User: Which surface of the target does this antibody Fv cover? The target is TsaE, a tRNA threonylcarbamoyladenosine biosynthesis protein from Bacteroidota.

Target sequence: MPVTEIKIPALADVPAAADQLKTALAGHTVVLFEGEMGAGKTTFIKALCHSLGVKDDVSSPTFSLVNEYRDARDHPVYHFDFYRIDRVEEAVGIGAQEYFDSGYLCLIEWPSRVEALLPPSRLLVTLTVTGPESRILQLKVMD

Starting Fv: VH: QITLKESGPTLVKPTQTLTLTCTFSGFSLLIDDLGVSWIRQPPGKALEWLASIDFLDEKHYNPSLKSRLTVTKDTSKNQVVLTMTNMDPVDTATYYCARMFGYIIDYWGQGTLVTVSS VL: DIQMTQSPSSLSTSVGDRVTITCRASQDIRKYVAWYQQKPGKAPKLLIYDASTLHSGVASRFSGSGSGTDFTFTISSLQPEDVATYFCQQDEELPFTFGQGTKLEIK

Predicted starting complex, target first:
Amino acid sequence: MPVTEIKIPALADVPAAADQLKTALAGHTVVLFEGEMGAGKTTFIKALCHSLGVKDDVSSPTFSLVNEYRDARDHPVYHFDFYRIDRVEEAVGIGAQEYFDSGYLCLIEWPSRVEALLPPSRLLVTLTVTGPESRILQLKVMD
Amino acid sequence: QITLKESGPTLVKPTQTLTLTCTFSGFSLLIDDLGVSWIRQPPGKALEWLASIDFLDEKHYNPSLKSRLTVTKDTSKNQVVLTMTNMDPVDTATYYCARMFGYIIDYWGQGTLVTVSS
Amino acid sequence: DIQMTQSPSSLSTSVGDRVTITCRASQDIRKYVAWYQQKPGKAPKLLIYDASTLHSGVASRFSGSGSGTDFTFTISSLQPEDVATYFCQQDEELPFTFGQGTKLEIK
Repeated sequence: MPVTEIKIPALADVPAAADQLKTALAGHTVVLFEGEMGAGKTTFIKALCHSLGVKDDVSSPTFSLVNEYRDARDHPVYHFDFYRIDRVEEAVGIGAQEYFDSGYLCLIEWPSRVEALLPPSRLLVTLTVTGPESRILQLKVMD
Repeated sequence: QITLKESGPTLVKPTQTLTLTCTFSGFSLLIDDLGVSWIRQPPGKALEWLASIDFLDEKHYNPSLKSRLTVTKDTSKNQVVLTMTNMDPVDTATYYCARMFGYIIDYWGQGTLVTVSS
Repeated sequence: DIQMTQSPSSLSTSVGDRVTITCRASQDIRKYVAWYQQKPGKAPKLLIYDASTLHSGVASRFSGSGSGTDFTFTISSLQPEDVATYFCQQDEELPFTFGQGTKLEIK
């Protein structure tokens, strides 16, 4: 893989990093976002959605579990947040596997809560805090 | 150090619109998962959640008051503004702004007492 | 809206005593309850969230437990500075709602 790490020295660099991640997606549709609370997962997902041409207001799906947006080509982009899941069966109840198998982009926060439902082919994006405004994204293809 | 402070009028006449400003420091609404809630406490009564606004500009309102409430932010000034229309004496309360981290309300301002009387 | 019912409404005990306050939700809220301490004329202070997690800087004599609809807040050994009103609050769903409070006094 040509890109395995994306440095984000400051908040002003988030849009450029999102453009790099967009290119690095390389056809993966199940994209996992790992990082501690406050690391910037949702902010970065908003920036990625903007790079994809999403016109919708990107919001946290913590209460709804999933939000649907439309990209520049009118394809759905699904945004999940499993932070409040107690049991994986709650994700089964919303049909999470059907979204993951749809072939459309799934951006997943807190994916460890639903590990049993994740397909083998997925891209792991780990967001690491390196300073007050600085971050590093580390990309790992899972199969 | 995280601090929040409410400012605005302390006396309002019935039917007037209340505007309160929350000025905060020690955090920014540019930071992931952070938000601000408005909560009030009528004298001697339970706390009542009014509204919230977060880092994504996502807004939520107590349904019982939704038609009367508007919340906005100015991230560059570290300010959140609550507007509540058609004030009534029953709205007399101490009004707090508080930080949210996720949905956890963790740091509160000192509060400002707003009295609504003719 | 989810109603939060506390008991007792008031409590008078001695320094060093164990204090127990309960809170019942009108529907299943899983673990999503917080406990606050409010002293007269002051803002609430978060003590516990997610039923049992101590907020940063909170003394270890405070604890919480429960899930579903029934929740318990405990002070293992009451100190003079613990005189306050204590509230539970649910954040399972909007609107967030608070209990009526338990006023704690020392004999």

Advisor: It covers the target's glycine-rich loop and adjoining helix from Met37 to Lys46, a loop from Ser59 to Phe63, and a charged patch of Arg84, Asp86 and Glu90. Every structure and outcome here is computed, with no binding measurements behind it. Numbering runs sequentially along each chain, and antibody residues are marked heavy or light.

User: What happens with heavy Asp32→Tyr and light Tyr32→Ser?

Advisor: Predicted affinity is lower than for the parent sequence, meaning the best design so far. In the parent, heavy Asp32 in CDR-H1 hydrogen-bonds to the backbone of target Lys41, Thr42 and Thr43, while light Tyr32 in CDR-L1 lies against target Arg84 and bonds to its backbone. The variant has no reliable pose, but a bulky ring plausibly suits the start of a helix less well than a small carboxylate.

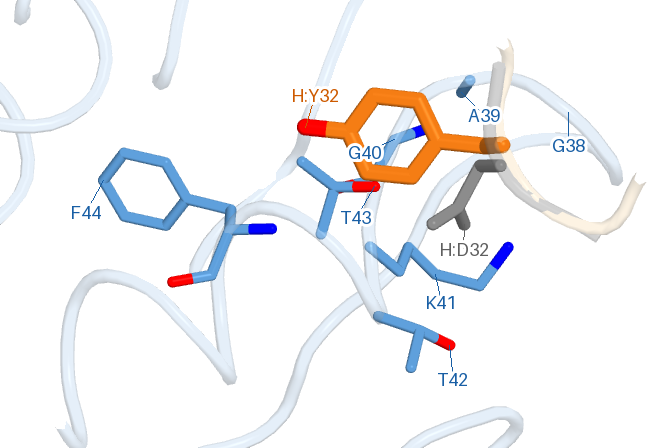
Heavy Asp32→Tyr is overlaid on the parent pose beside target Gly38 to Phe44, with the old side chain gray, the new one orange and target residues blue. These views use one predicted model apiece and draw its polar contacts as dashes; only those that persist from model to model count as bonds in the text.

User: What about heavy Phe101→Thr with light Arg30→Gln and Tyr32→Glu?

Advisor: This variant underperforms in silico. Heavy Phe101 in CDR-H3 normally touches target Met37, and light Arg30 forms a salt bridge with target Glu90. The new contacts are uncertain, though removing a positive charge and adding a negative one near target Asp86 and Glu90 may be unfavorable.

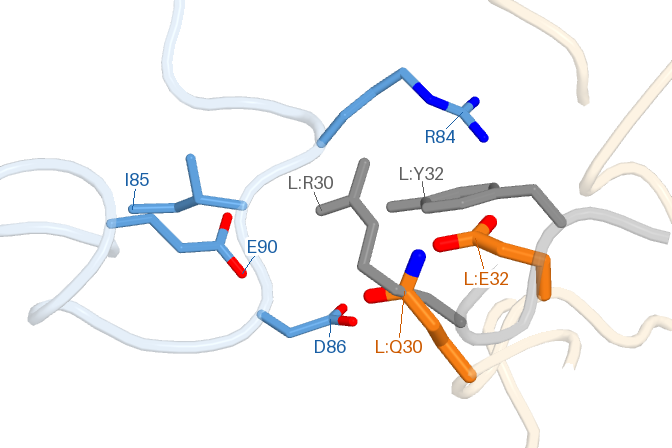
Light Arg30→Gln and Tyr32→Glu appear with target Arg84, Ile85, Asp86 and Glu90.

User: And heavy Asp32→Thr with light Arg30→Lys?

Advisor: The pair is predicted to weaken binding, so the starting design remains the parent sequence. The variant cannot be placed with confidence. Lysine keeps the charge that pairs with target Glu90, whereas threonine gives up the carboxylate facing the target helix, but either replacement could be responsible.

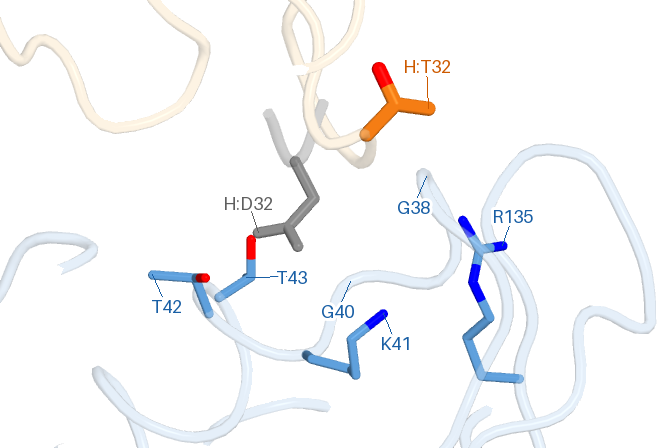
Heavy Asp32→Thr is shown near target Gly38, Gly40 to Thr43, and Arg135.

User: How does heavy Tyr103→Phe with light Tyr32→Lys fare?

Advisor: Predicted affinity increases greatly, and both replacements enter the parent sequence. Heavy Phe103 rests against target Thr62, Phe63 and Arg84 as tyrosine does, so the hydroxyl looks dispensable. Light Lys32 preserves the contacts with target Arg84 and adds a salt bridge to target Asp86. Light Glu92 in CDR-L3 also gains a backbone hydrogen bond and a salt bridge with target Arg84. Better charge pairing is a likely contributor, although neither replacement is tested alone.

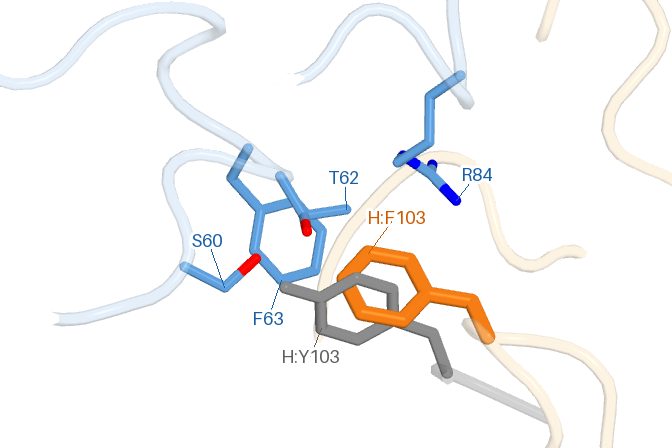
Heavy Tyr103→Phe is drawn with target Ser60, Thr62, Phe63 and Arg84.

User: What do heavy Ile31→Val and Leu56→Phe do?

Advisor: They lower predicted affinity sharply. In the parent sequence, heavy Ile31 bonds through its backbone to target Thr43 and touches target Arg135, while heavy Leu56 in CDR-H2 meets target Ser59 and Ser60. A phenyl ring might crowd that loop, but there is no dependable pose to confirm it.

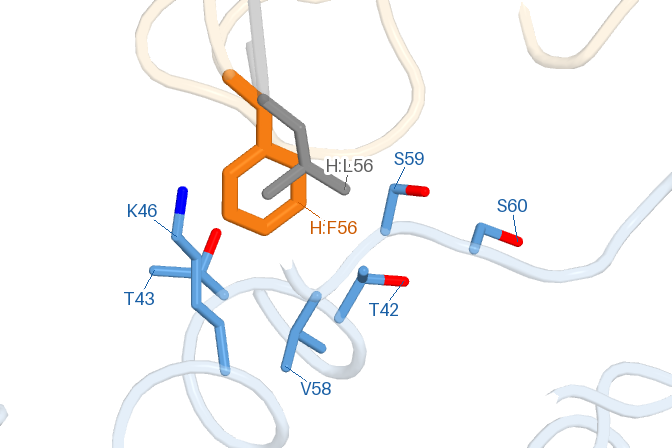
Heavy Leu56→Phe appears beside target Thr42, Lys46, Ser59 and Ser60.

User: What about heavy Phe55→Tyr, Leu56→Asp and Phe101→Leu?

Advisor: That variant ranks far worse. The original side chains give nonpolar contact with target Thr42, the Ser59–Ser60 pair and Met37, respectively. The new arrangement is unresolved; added polarity in CDR-H2 or a lost ring in CDR-H3 could spoil the fit.

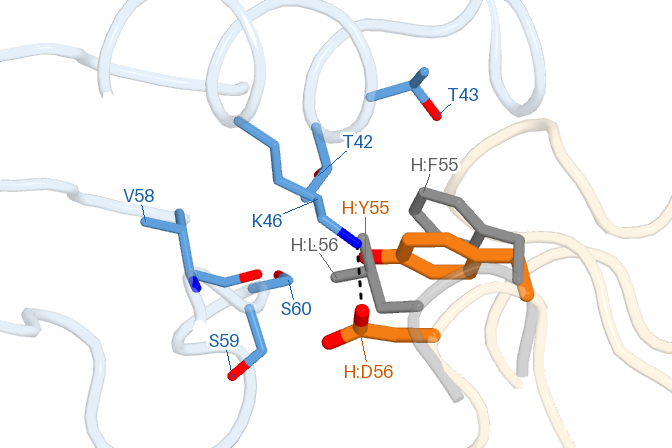
Heavy Leu56→Asp and Phe55→Tyr are shown with target Thr42, Lys46, Ser59 and Ser60.

User: And heavy Leu56→Gln and Glu58→Leu with light Lys32→Tyr?

Advisor: Predicted affinity is much lower. No trustworthy pose emerges, but tyrosine cannot keep the salt bridge to target Asp86. Leucine also lacks the polar group with which heavy Glu58 presumably bonds to the backbone of target Ser60, and glutamine makes the neighboring contact more polar.

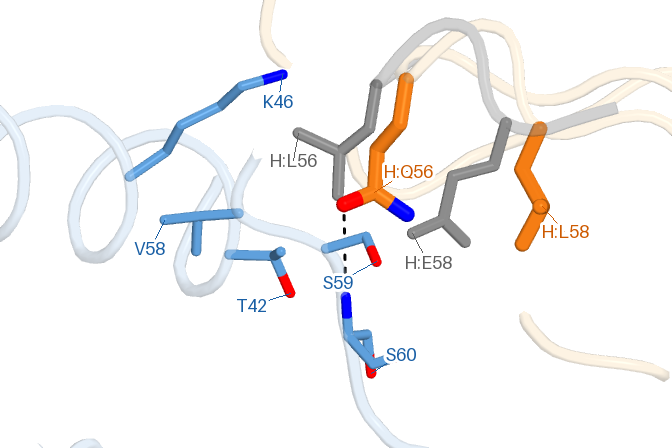
Heavy Leu56→Gln and Glu58→Leu are drawn near target Val58, Ser59 and Ser60.

User: How about heavy Phe55→Asn and Leu56→Lys with light Arg30→Tyr?

Advisor: It ranks worse. Heavy Asn55 has no stable contact in place of the ring against target Thr42, and heavy Lys56 only grazes target Ser59. Light Tyr30 lies against target Asp86, without arginine's bonds to target Arg84 and Glu90. The antibody shifts and heavy Phe103 loses its contacts. These losses apparently outweigh gains that include a salt bridge from heavy Asp32 to target Lys46.

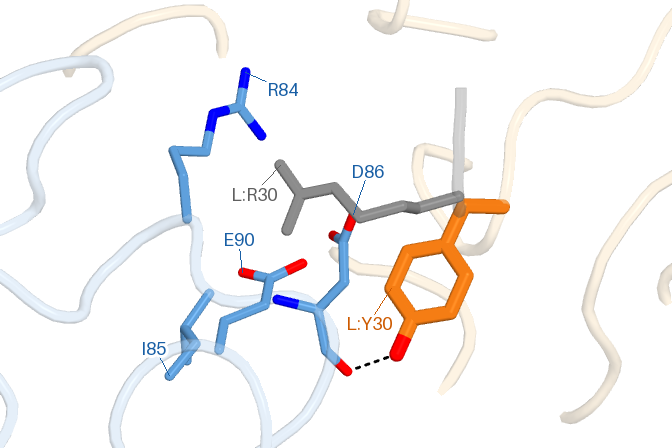
Light Arg30→Tyr appears with target Arg84, Ile85, Asp86 and Glu90.

User: What follows from heavy Asp32→Gln with light Lys32→Glu and Glu92→Tyr?

Advisor: Predicted affinity decreases steeply, leaving the parent sequence unchanged. Each replaced residue forms a salt bridge in the parent, to target Arg135, Asp86 and Arg84, respectively. The variant's placement is uncertain, but it lacks the charges for those pairings, and light Glu32 may repel target Asp86.

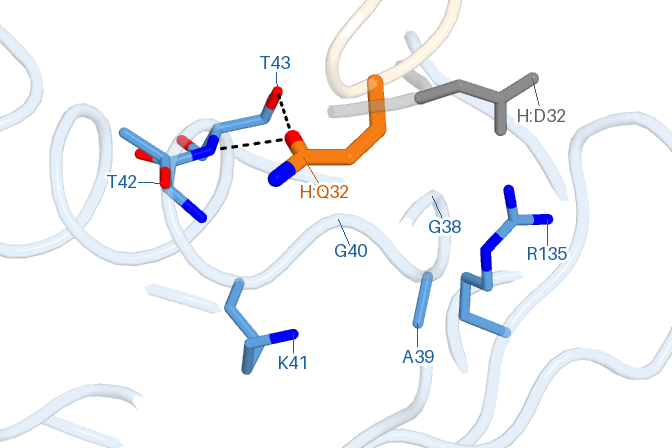
Heavy Asp32→Gln is shown beside target Gly38 to Thr43 and Arg135.

User: What about heavy Ile31→Thr, Gly35→Ala and Ile104→Lys?

Advisor: This variant outperforms the parent sequence in silico by a wide margin, and all three replacements carry forward. Heavy Thr31 touches target Gly38 instead of Thr43 and Arg135. Heavy Asp32 regains hydrogen bonds to target Thr43, and heavy Asp33 bonds to the backbone of target Gly38 and no longer sits close to the like-charged target Glu109. Light Glu92 loses its salt bridge.

Heavy position 35 makes no lasting target contact before or after, and heavy Lys104 gives up isoleucine's faint touch on target Tyr83. CDR-H1 may simply sit better, but the contacts do not reveal which replacement brings that about.

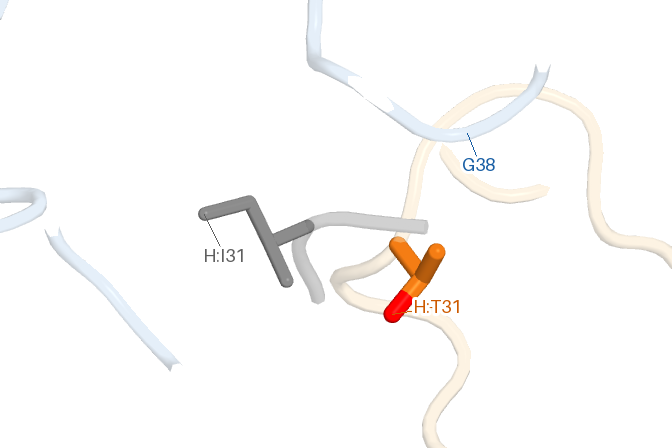
Heavy Ile31→Thr appears by target Gly38, with the earlier antibody overlaid on the variant's pose.

User: And heavy Asp33→Thr with light Lys32→Trp and Glu92→Trp?

Advisor: These are predicted to weaken binding considerably. Heavy Thr33 still touches target Met37 but loses the bond to target Gly38, and neighboring heavy Thr31 and Asp32 shed contacts too. Both tryptophans stay in touch with target Arg84, yet light Trp32 lacks lysine's bond to that residue's backbone and its bridge to target Asp86. Bulk seems a poor substitute for these polar interactions.

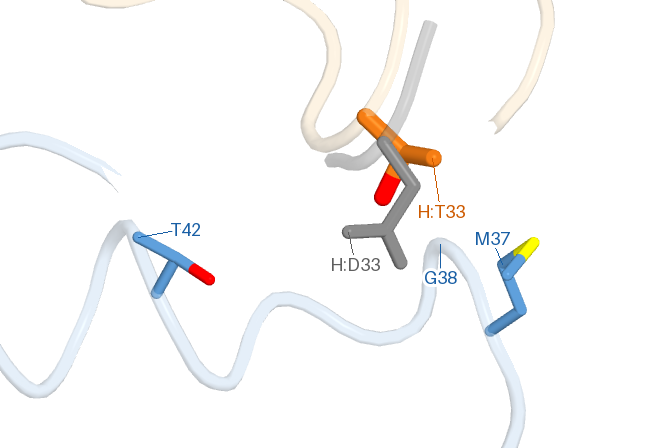
Heavy Asp33→Thr is drawn with target Met37, Gly38 and Thr42.

User: How do heavy Phe103→Lys and light Arg30→Asn compare?

Advisor: Predicted affinity is far lower. Without a credible pose, the explanation is an inference: lysine puts a positive charge where a ring meets target Phe63 and Arg84, and asparagine cannot form the salt bridge to target Glu90.

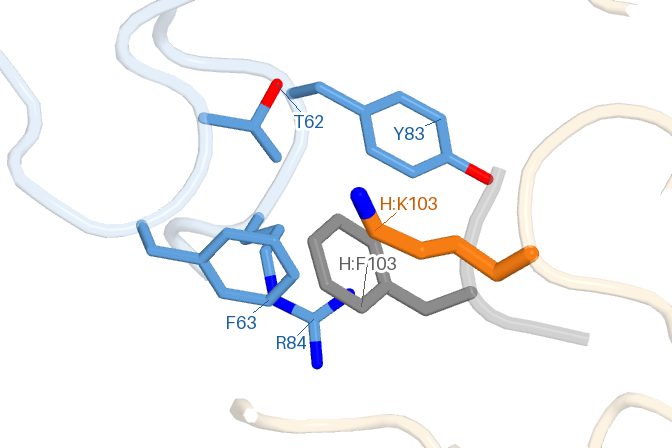
Heavy Phe103→Lys is shown with target Thr62, Phe63, Tyr83 and Arg84.

User: What about heavy Thr31→Ile and Phe103→Tyr with light Lys32→Tyr?

Advisor: Restoring these starting residues decreases predicted affinity. Heavy Ile31 only brushes target Gly38, while heavy Tyr103 keeps the same partners. The bridge from light position 32 to target Asp86 disappears, as does light Glu92's backbone bond to target Arg84. This fits a role for the lysine without isolating it.

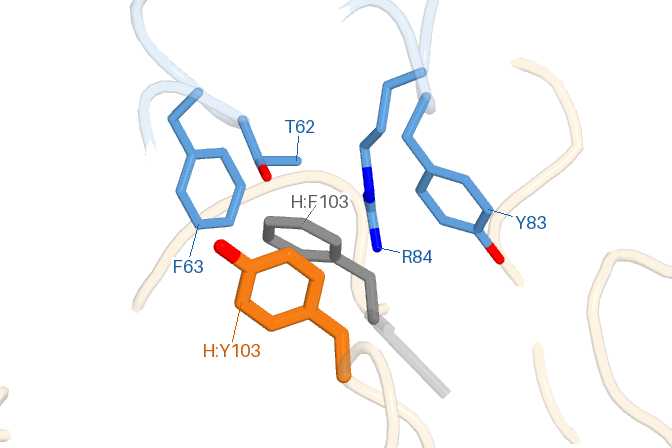
Heavy Phe103→Tyr appears beside target Thr62, Phe63, Tyr83 and Arg84.

User: And heavy Phe101→Tyr with light Glu92→Arg?

Advisor: The variant ranks much worse. Heavy Tyr101 gains a hydrogen bond to the backbone of target Met37 but leaves target Gly38. Light Arg92 gains a salt bridge to target Glu90, while light Arg30 loses both its bond to target Arg84 and its closeness to that like charge. These exchanges do not explain so large a drop.

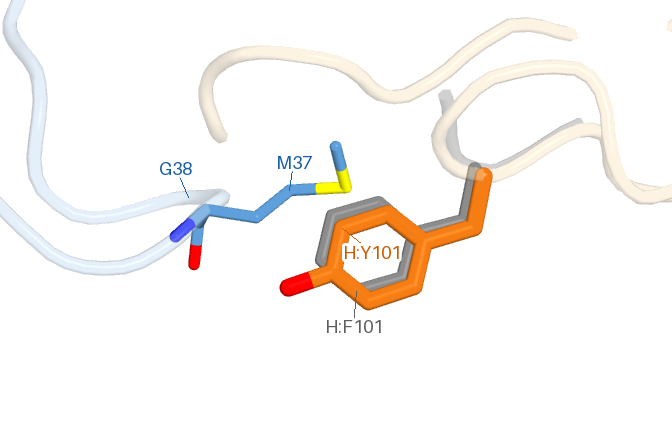
Heavy Phe101→Tyr is drawn with target Met37 and Gly38.

User: Which design ranks best overall, and what does this target want?

Advisor: The best carries heavy Ile31→Thr, Gly35→Ala, Tyr103→Phe and Ile104→Lys, plus light Tyr32→Lys. Its predicted affinity is far higher than the starting design's, and its interface is modelled with confidence.

Its sequence: VH: QITLKESGPTLVKPTQTLTLTCTFSGFSLLTDDLAVSWIRQPPGKALEWLASIDFLDEKHYNPSLKSRLTVTKDTSKNQVVLTMTNMDPVDTATYYCARMFGFKIDYWGQGTLVTVSS VL: DIQMTQSPSSLSTSVGDRVTITCRASQDIRKKVAWYQQKPGKAPKLLIYDASTLHSGVASRFSGSGSGTDFTFTISSLQPEDVATYFCQQDEELPFTFGQGTKLEIK

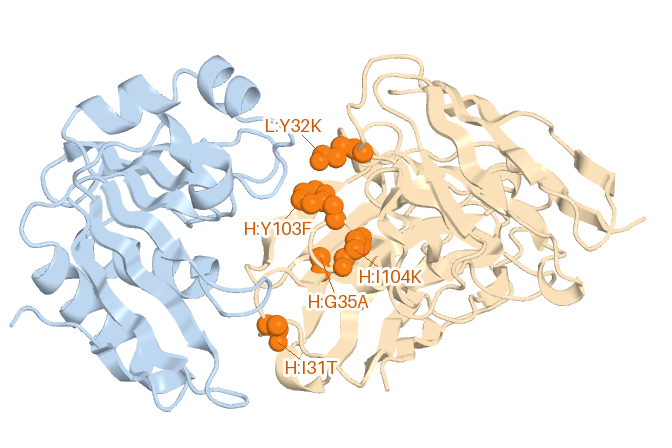
The whole complex shows the target in pale blue and the antibody in pale orange, with side chains that differ from the start as orange spheres.

The predictions favor small polar and acidic side chains against target Gly38 to Thr43: heavy Thr31 for close contact, and heavy Asp32 and Asp33 for hydrogen bonds to the backbone. Around them, they favor nonpolar contact, with heavy Phe55 on target Thr42, heavy Leu56 on target Ser59, heavy Phe101 on target Met37, and heavy Phe103 and light Leu94 on target Phe63. At the charged patch, they favor positive light Arg30 and Lys32 opposite target Glu90 and Asp86, with light Asp91 and the backbone of light Glu92 holding target Arg84.

The rankings argue against removing the CDR-H1 aspartates, making the nonpolar contacts polar, or neutralizing or reversing those light-chain charges. Because the replacements come in groups, and light Asp91 and Leu94 are never varied, each single-position preference remains an inference.